User: The target is a cupin from Halobacteria: MTLDAGEAVAAHDHPEREIVLYLIEGAIELTLDDEEYDLTAGDIVRFDGRREVSPRAIEPSVALILLAERSSD

The starting antibody Fv is: VH: QVQLVQSGAEVKKPGASVKVSCRASGYTFTGDRISWVRQAPGQGLEWMGWINANSGITDYSQKLQGRVTMTTDTSTNTVYMELRTLQSDDTAVYYCARELIDPETKRRYGGLDVWGQGTTVTVSS VL: DVVMTQSPLSLPVTLGQPASISCRSSQSSLSSYSYLRVNWFQQGPGQSPRRLIYKASDRDSGVPDRFSGSGSGTDFTLKISRVEAEDVGVYYCMQHFQGRYTFGGGTKVEIK

Predicted complex (target, then binder):
């Protein structure tokens, strides 16, 4: 995932997935449901895909996103 | 006691600049965002922008983009807001206010929980 | 940007009586959690603003339980169950999302 400064992804979810976001470069404001996080290069976040997620880049950013399939529940 | 301590009142002419300081007392910045909010006489609160007190990353309100610069000096636990090309409608009380960020989890804990005492800036011709 | 519309602009109340302040967000609901970023501030005469309520309904430390916040979607309310003399001042709602902040126009609470 590549985001320009000020670019945001609208709030969304990935049901049936577990998400890992690795911020390679830049700075991102990450909103997860009612929680907000300030991420910088090198930060890793893991979360349940049922949560509502919305990243916004403060700086030009590059992130690796892994979507792992959940086997049950 | 956790406080934000601001520099003293300023009187300026139109076209000049002002630089207001905001120092953390009773704690050290740990990645906090410091927002600047101003209030013209008899008016409401207007958000100006924020700075991350450690990284220096900023985000400014669209209205003030190009006229405002925020900086940080981690060695003195102080952030600064400079407003350039002052006009009479910039006459206001200028507040700094913090948004706490957990340095371990990177989580922001909502709103503007601690406010400075305010700095009166008067722009008169 | 979000616009926060407060009403009333002025609220004269009798000591010991309830007070209610309304705030409406112009933000279309793109997220079910946007209302959780609504805060309420109190500004006494000649004082800095003080946060009362965050996440629409959670009281800040040291805030008396006579203050309560509520709301959902775009409509939010601050209530004071029994107004005391120390409650005089201007009250502001504020919404923040992705690091940007918008204040309402304020409501002046006075004892009549």
């Amino acid at each position: 995932m590549t985001l320009d400064a000020g670019e945001a992804v609208a709030a969304h979810d990935h049901p049936e997935r577990e998400i890992v976001l690795y911020l390679i470069e830049g700075a991102i404001e990450l909103t997860l449901d009612d929680e907000e996080y300030d991420l910088t290069a090198g930060d890793i976040v893991r979360f349940d895909g049922r949560r509502e997620v919305s990243p916004r880049a403060i700086e030009p950013s590059v992130a690796l996103i892994l979507l792992a399939e959940r086997s049950s529940d | 006691q956790v406080q934000l301590v601001q520099s003293g009142a300023e009187v300026k002419k139109p076209g000049a600049s002002v630089k207001v300081s905001c120092r953390a007392s009773g704690y050290t910045f740990t990645g906090d965002r410091i927002s600047w909010v101003r209030q013209a006489p008899g008016q409401g609160l207007e958000w100006m922008g924020w700075i991350n007190a450690n990284s220096g990353i900023t985000d400014y309100s669209q209205k003030l983009q190009g006229r405002v610069t925020m900086t940080t000096d981690t060695s003195t636990n102080t952030v600064y807001m400079e407003l350039r090309t002052l006009q009479s409608d910039d006459t206001a009380v200028y507040y700094c206010a913090r948004e706490l960020i957990d340095p371990e989890t990177k989580r922001r804990y909502g709103g503007l929980d601690v406010w400075g005492q305010g700095t009166t800036v008067t722009v008169s011709s | 940007d979000v616009v926060m519309t407060q009403s009333p602009l002025s609220l004269p109340v009798t000591l010991g009586q309830p007070a209610s302040i309304s705030c409406r967000s112009s933000q279309s609901s793109l997220s079910s959690y946007s209302y959780l970023r609504v805060n309420w501030f109190q500004q006494g005469p000649g004082q800095s603003p003080r946060r009362l309520i965050y996440k629409a309904s959670d009281r800040d430390s040291g805030v008396p339980d006579r203050f309560s916040g509520s709301g959902s979607g775009t409509d939010f309310t601050l209530k004071i169950s029994r107004v005391e003399a120390e409650d005089v001042g201007v009250y502001y709602c504020m919404q923040h999302f992705q690091g940007r902040y918008t204040f309402g126009g304020g409501t002046k609470v006075e004892i009549k």

Where does it sit?

Model: It covers an acidic, mostly strand surface. VH CDR3 pairs with the backbone of target Glu36 and Asp38, while VL CDR1 meets target loop residues Asp33, Asp34 and Glu52. Numbering is sequential along each chain. Every structure and binding effect here is computed, not measured.

User: What does lysine in place of VH Arg107 do in the first round?

Model: It ranks about the same, so the start remains the template, the best design so far. Like arginine, lysine lies against target Glu35 and Tyr37 and forms a salt bridge with Glu35.

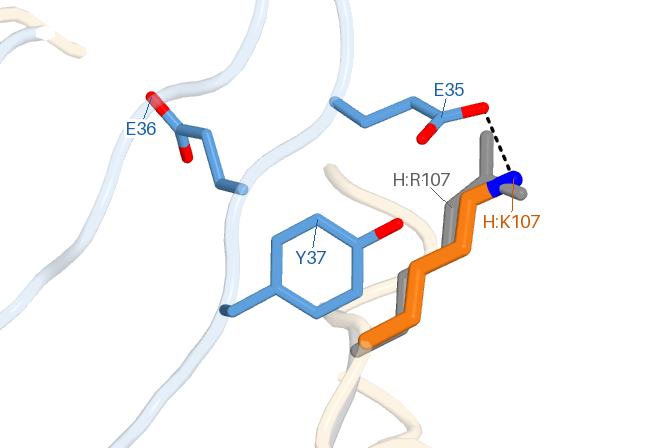
Lysine (orange) in place of VH Arg107 (gray), with target Glu35, Glu36 and Tyr37 (blue). Dashes in these pictures mark polar contacts in a single prediction; the text follows the consensus of the predictions, so the two can differ.

User: What about alanine, glycine and threonine in place of VH Ile57, Lys106 and Arg108, with arginine in place of VL His96?

Model: That is a predicted loss. VH Gly106 and Thr108 keep the backbone hydrogen bonds but lose the salt bridges, and VH Ala57 leaves target Glu59. New bridges from VL Arg96 to target Glu29 and Glu36 apparently cannot compensate.

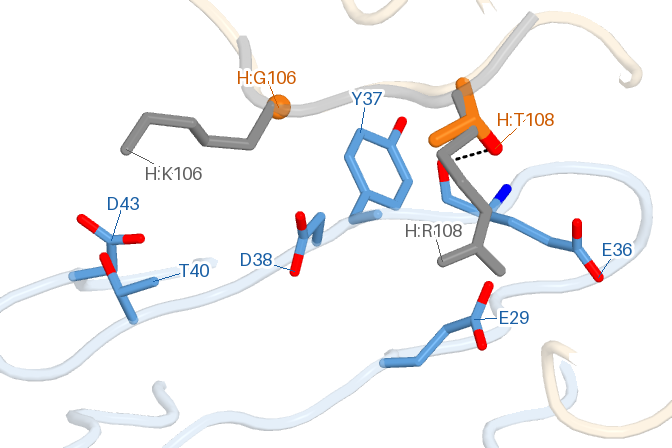
Threonine and glycine in place of VH Arg108 and Lys106, with target Glu29, Glu36, Asp38 and Asp43.

User: And threonine in place of VH Ile101, with lysine in place of VL His96?

Model: The pair ranks better and becomes the template. VL Lys96 forms a salt bridge with target Glu36, which histidine only grazes, while VH Thr101 gives up most of the packing against target Asp38. The bridge may explain the gain, but neither mutation is tested alone.

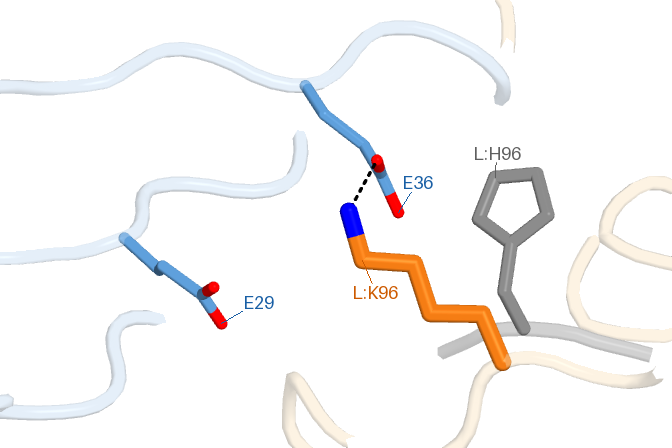
Lysine in place of VL His96, with target Glu29 and Glu36.

User: How does phenylalanine in place of VL Arg37 fare?

Model: It is inferior by the score. Arginine bridges to target Glu36 and hydrogen-bonds to the Asp33 backbone. The ring instead rests on target Thr31, Asp34 and Glu36, seemingly a poor trade in this template.

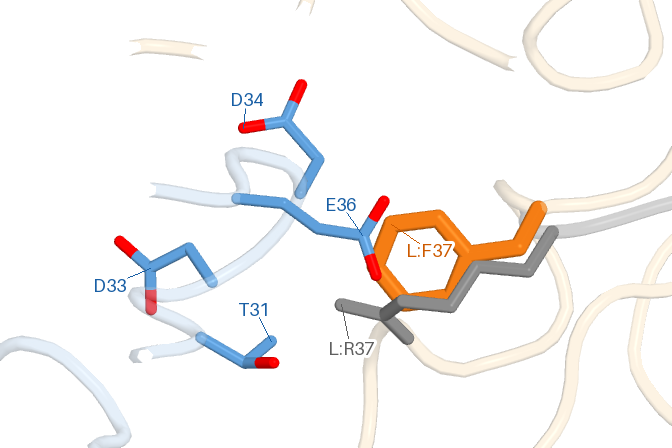
Phenylalanine in place of VL Arg37, with target Thr31, Asp33, Asp34 and Glu36.

User: Suppose that same mutation comes with glycine in place of VL Ser31?

Model: The predicted loss is large, and the antibody cannot be placed reliably. The serine only brushes target Ala11 and Glu52, so its contacts do not explain the size of the drop.

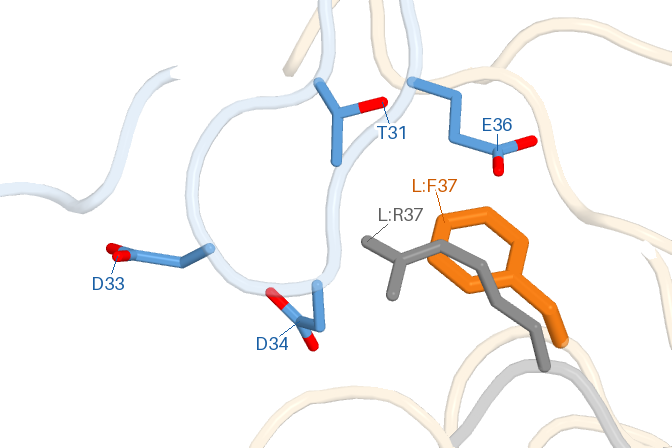
Phenylalanine in place of VL Arg37, overlaid on the earlier pose, with target Thr31, Asp34 and Glu36.

User: What about leucine in place of VH Arg107?

Model: It ranks worse. Leucine keeps the packing against target Glu35 and Tyr37 but loses the salt bridge. Since lysine is tolerated here, positive charge probably matters.

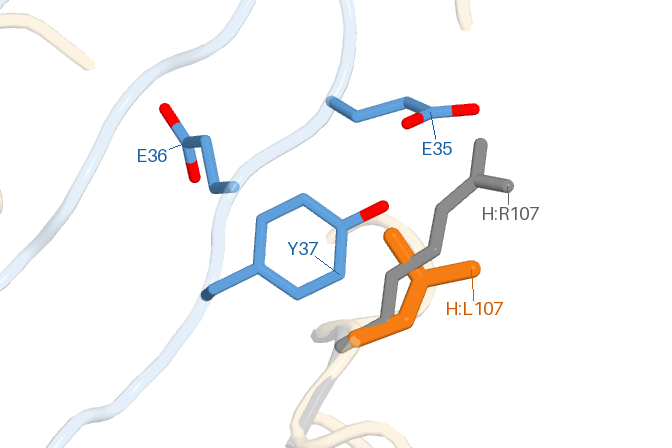
Leucine in place of VH Arg107, with target Glu35, Glu36 and Tyr37.

User: And aspartate in place of VH Arg107, with glutamine, methionine and lysine in place of VL Ser31, Ser32 and Arg37?

Model: This ranks far worse, with no dependable pose. Aspartate may repel target Glu35, and methionine cannot replace the side-chain hydrogen bond from VL Ser32 to target Glu52, but the effects cannot be separated.

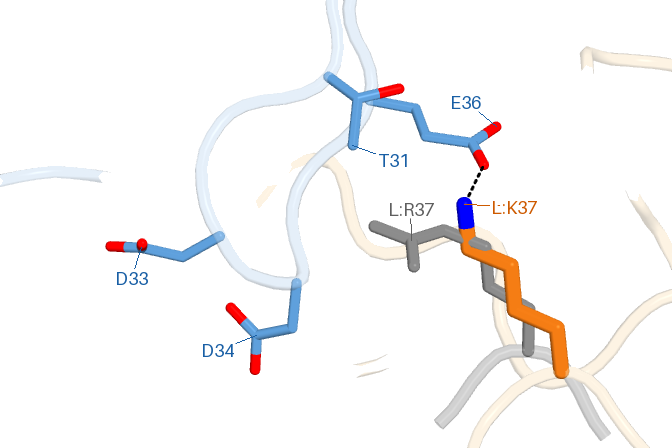
Lysine in place of VL Arg37, with target Thr31, Asp33, Asp34 and Glu36.

User: What does glutamine in place of VH Arg33 do?

Model: The ranking hardly moves, and the template stays. Salt bridges to target Glu29 and Asp38 give way to a light touch on Asp38. They may be dispensable because VH Arg108 pairs with the same acids.

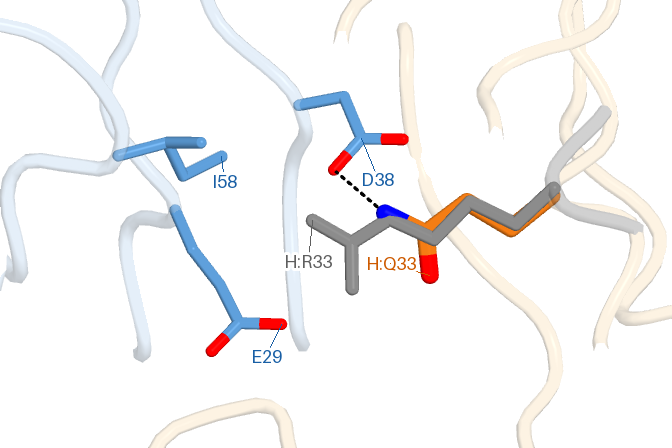
Glutamine in place of VH Arg33, with target Glu29, Asp38 and Ile58.

User: How about isoleucine in place of VH Thr101, with leucine, phenylalanine and valine in place of VL Ser29, Tyr33 and Arg37?

Model: Together they give a predicted loss. VH Ile101 regains its packing on target Asp38, but VL Val37 loses arginine's contacts. VL Phe33 also moves from target Asp33, Asp34 and Glu52 to Ala11 and Thr31, suggesting a poorer fit to the acidic loops.

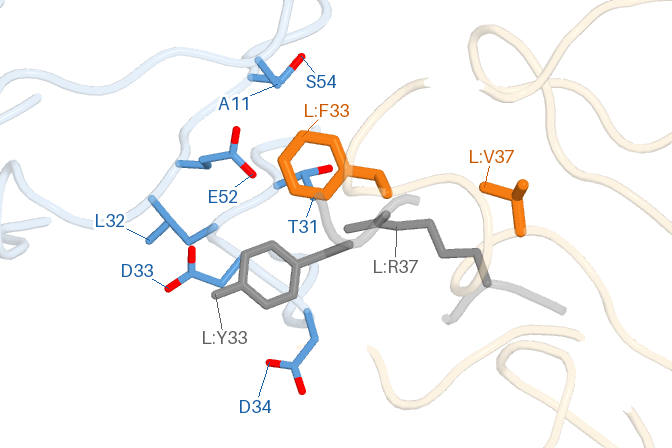
Phenylalanine and valine in place of VL Tyr33 and Arg37, with target Ala11, Thr31, Asp33 and Glu52.

User: And arginine in place of VL Gln98?

Model: By the score, it is inferior. Both residues lie against target Arg56 and hydrogen-bond to it through their backbone, so the contacts do not explain this. Repulsion between the arginines is one possibility.

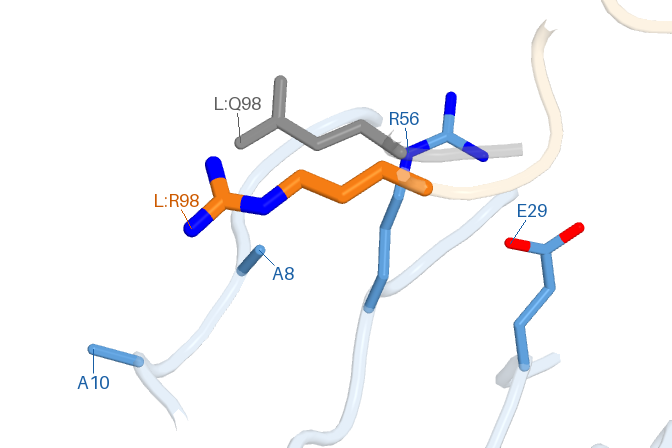
Arginine in place of VL Gln98, with target Ala8, Glu29 and Arg56.

User: What follows from tyrosine in place of VH Arg108, with leucine, tryptophan and leucine in place of VL Ser32, Tyr33 and Gly99?

Model: A large predicted loss follows, and the pose is uncertain. Tyrosine cannot reproduce arginine's salt bridges to target Glu29, Glu36 and Asp38, and the bulkier VL residues may crowd the interface.

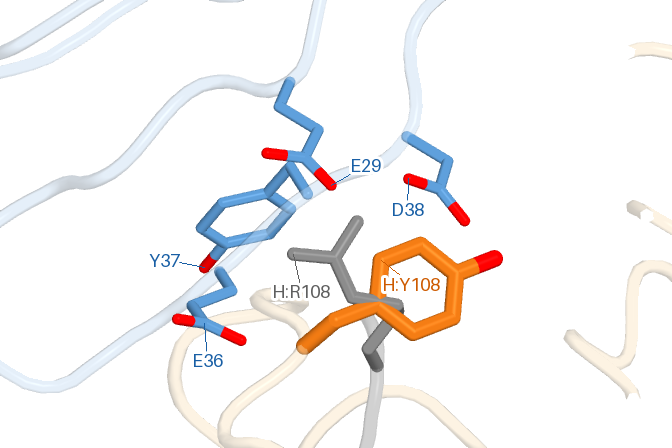
Tyrosine in place of VH Arg108, overlaid on the earlier pose, with target Glu29, Glu36 and Asp38.

User: What about glycine, phenylalanine, asparagine and histidine in place of VL Ser31, Arg37, Asp58 and Lys96?

Model: This set is superior by the score and becomes the template. VL Phe37 lies on target Thr31, Asp34 and Glu36. VL positions 37 and 96 lose their bridges to target Glu36, while VL Gln98 gains hydrogen bonds to target Glu36 and Ser54.

VL Gly31 and Phe37 rank far worse as a pair, so their effect appears to depend on VL His96, Asn58 or both. Histidine seems likelier, since it shares target Glu36 with the ring and the asparagine has no stable target contact, but no round isolates it.

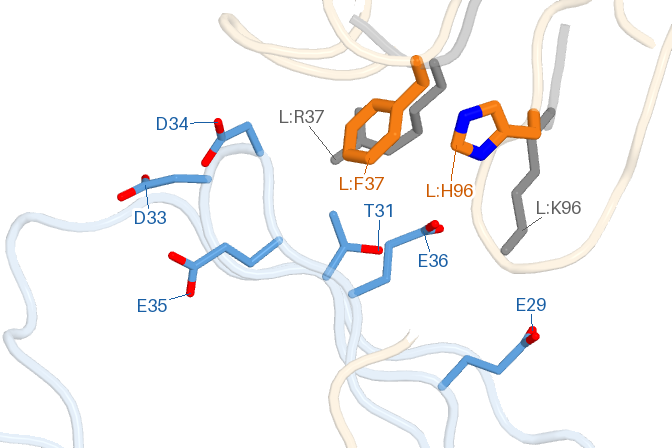
Phenylalanine and histidine in place of VL Arg37 and Lys96, with target Thr31, Asp34 and Glu36.

User: And leucine in place of VH Thr105, with valine, glutamate and glutamine in place of VL Tyr33, Phe37 and Arg100?

Model: It ranks far worse. The aromatic packing around target Asp34 disappears, as does the salt bridge to it from VL Lys55. Removing the rings and putting an acid beside that aspartate are plausible causes.

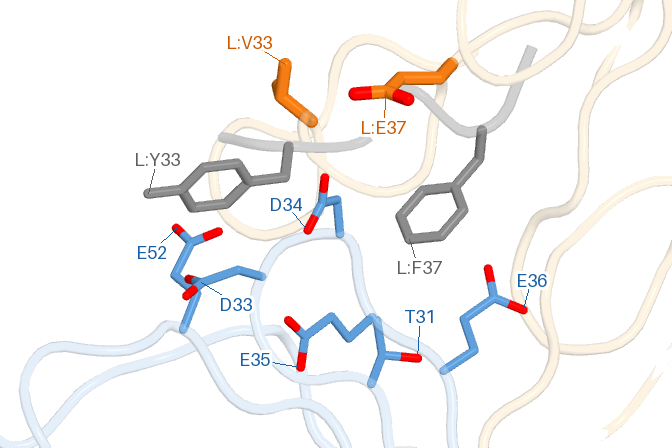
Glutamate and valine in place of VL Phe37 and Tyr33, with target Asp33, Asp34, Glu36 and Glu52.

User: How does tyrosine in place of VH Glu99 fare?

Model: It comes out about level, so the template stands. Glutamate sits near the like charge of target Glu36, which tyrosine merely skims. Relieving that repulsion seems to bring little.

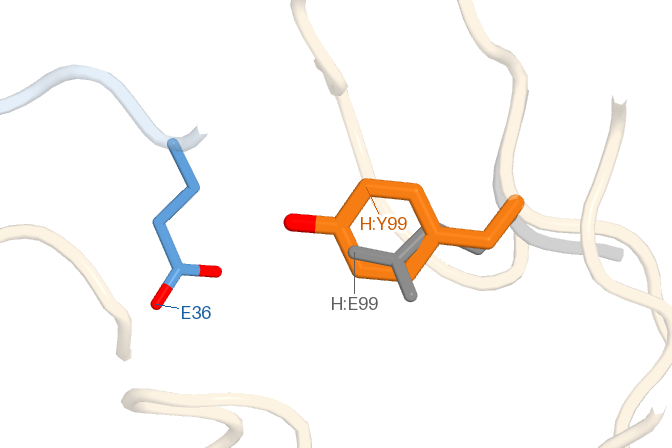
Tyrosine in place of VH Glu99, with target Glu36.

User: What about histidine in place of VH Ile57, with asparagine, lysine and asparagine in place of VL Gly31, Ser32 and Gln98?

Model: The result is far inferior by the score, and the pose shifts. VL Lys32 loses the hydrogen bonds to target Glu52 and approaches the like charge of Arg50. VL Asn98 loses those to target Glu36, Ser54 and Arg56. New bonds, including VH His57 to target Arg56, apparently fall short.

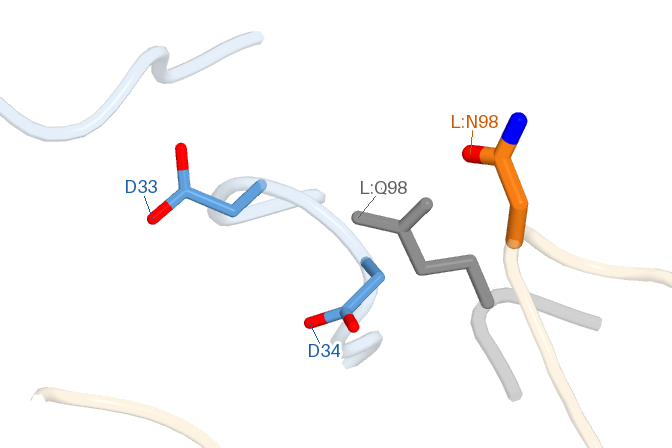
Asparagine in place of VL Gln98, with the old binder overlaid on the new pose, beside target Asp33 and Asp34.

User: And serine in place of VH Arg107, with histidine, valine and aspartate in place of VL Ser32, Phe97 and Gly99?

Model: This round brings a large predicted loss, with no trustworthy placement. Serine cannot form the salt bridge to target Glu35, and aspartate adds negative charge where glycine's backbone bonds to target Glu29. Any of the mutations could contribute.

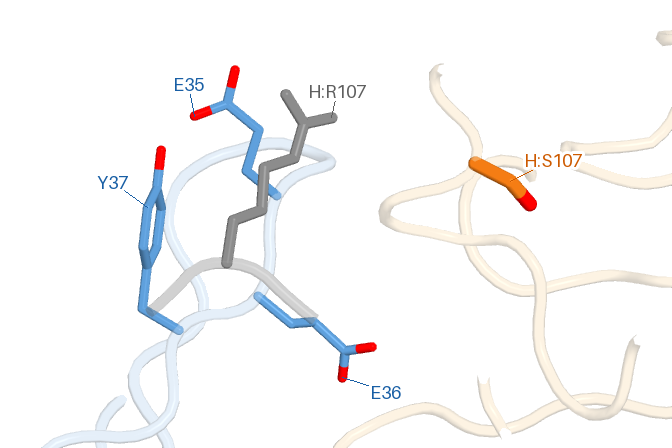
Serine in place of VH Arg107, overlaid on the earlier pose, with target Glu35, Glu36 and Tyr37.

User: What does alanine in place of VL Ser34 do?

Model: It gives a predicted gain and joins the template. Neither residue touches the target consistently, and VL Gln98 loses its backbone bond to target Arg56, so the contacts leave the gain unexplained.

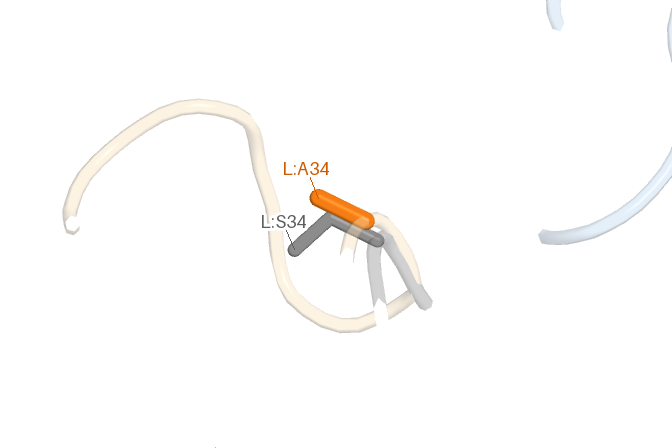
Alanine in place of VL Ser34, with no target residue near enough to draw.

User: Which design is best overall?

Model: The one carrying VH Thr101 and VL Gly31, Ala34, Phe37 and Asn58, which ranks far better than the start and has a confidently predicted interface: VH: QVQLVQSGAEVKKPGASVKVSCRASGYTFTGDRISWVRQAPGQGLEWMGWINANSGITDYSQKLQGRVTMTTDTSTNTVYMELRTLQSDDTAVYYCARELTDPETKRRYGGLDVWGQGTTVTVSS VL: DVVMTQSPLSLPVTLGQPASISCRSSQSSLGSYAYLFVNWFQQGPGQSPRRLIYKASNRDSGVPDRFSGSGSGTDFTLKISRVEAEDVGVYYCMQHFQGRYTFGGGTKVEIK

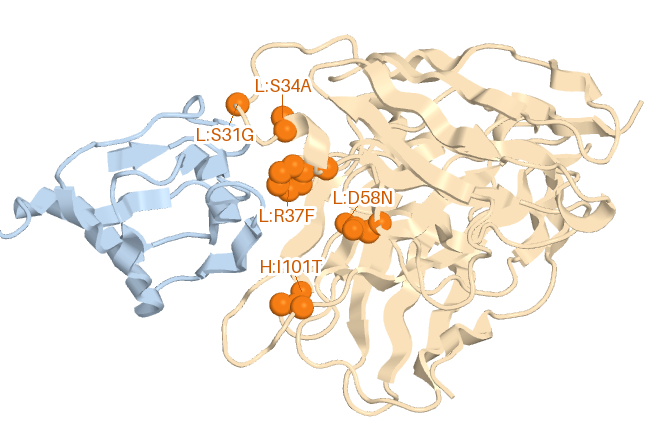
The final complex, with the target pale blue, the binder pale orange and side chains changed from the start as orange spheres.

User: What does this target want from a binder?

Model: The predictions favor basic side chains along its acidic strands. VH Lys106 and Arg108 combine backbone pairing with salt bridges, and VH position 107 suits arginine or lysine.

In VL, they favor aromatic Tyr33 around target Asp34, small polar Ser32 at target Glu52, and neutral Gln98 by target Ser54 and Arg56. VL Ala34 helps without direct contact, while VL Phe37 features in a gain only alongside VL Gly31, Asn58 and His96.

They disfavor removing the charge at VH 107 or putting arginine at VL 98. Combinations that replace VH Arg108, enlarge VL Ser32 or add acids facing the target's own also rank worse.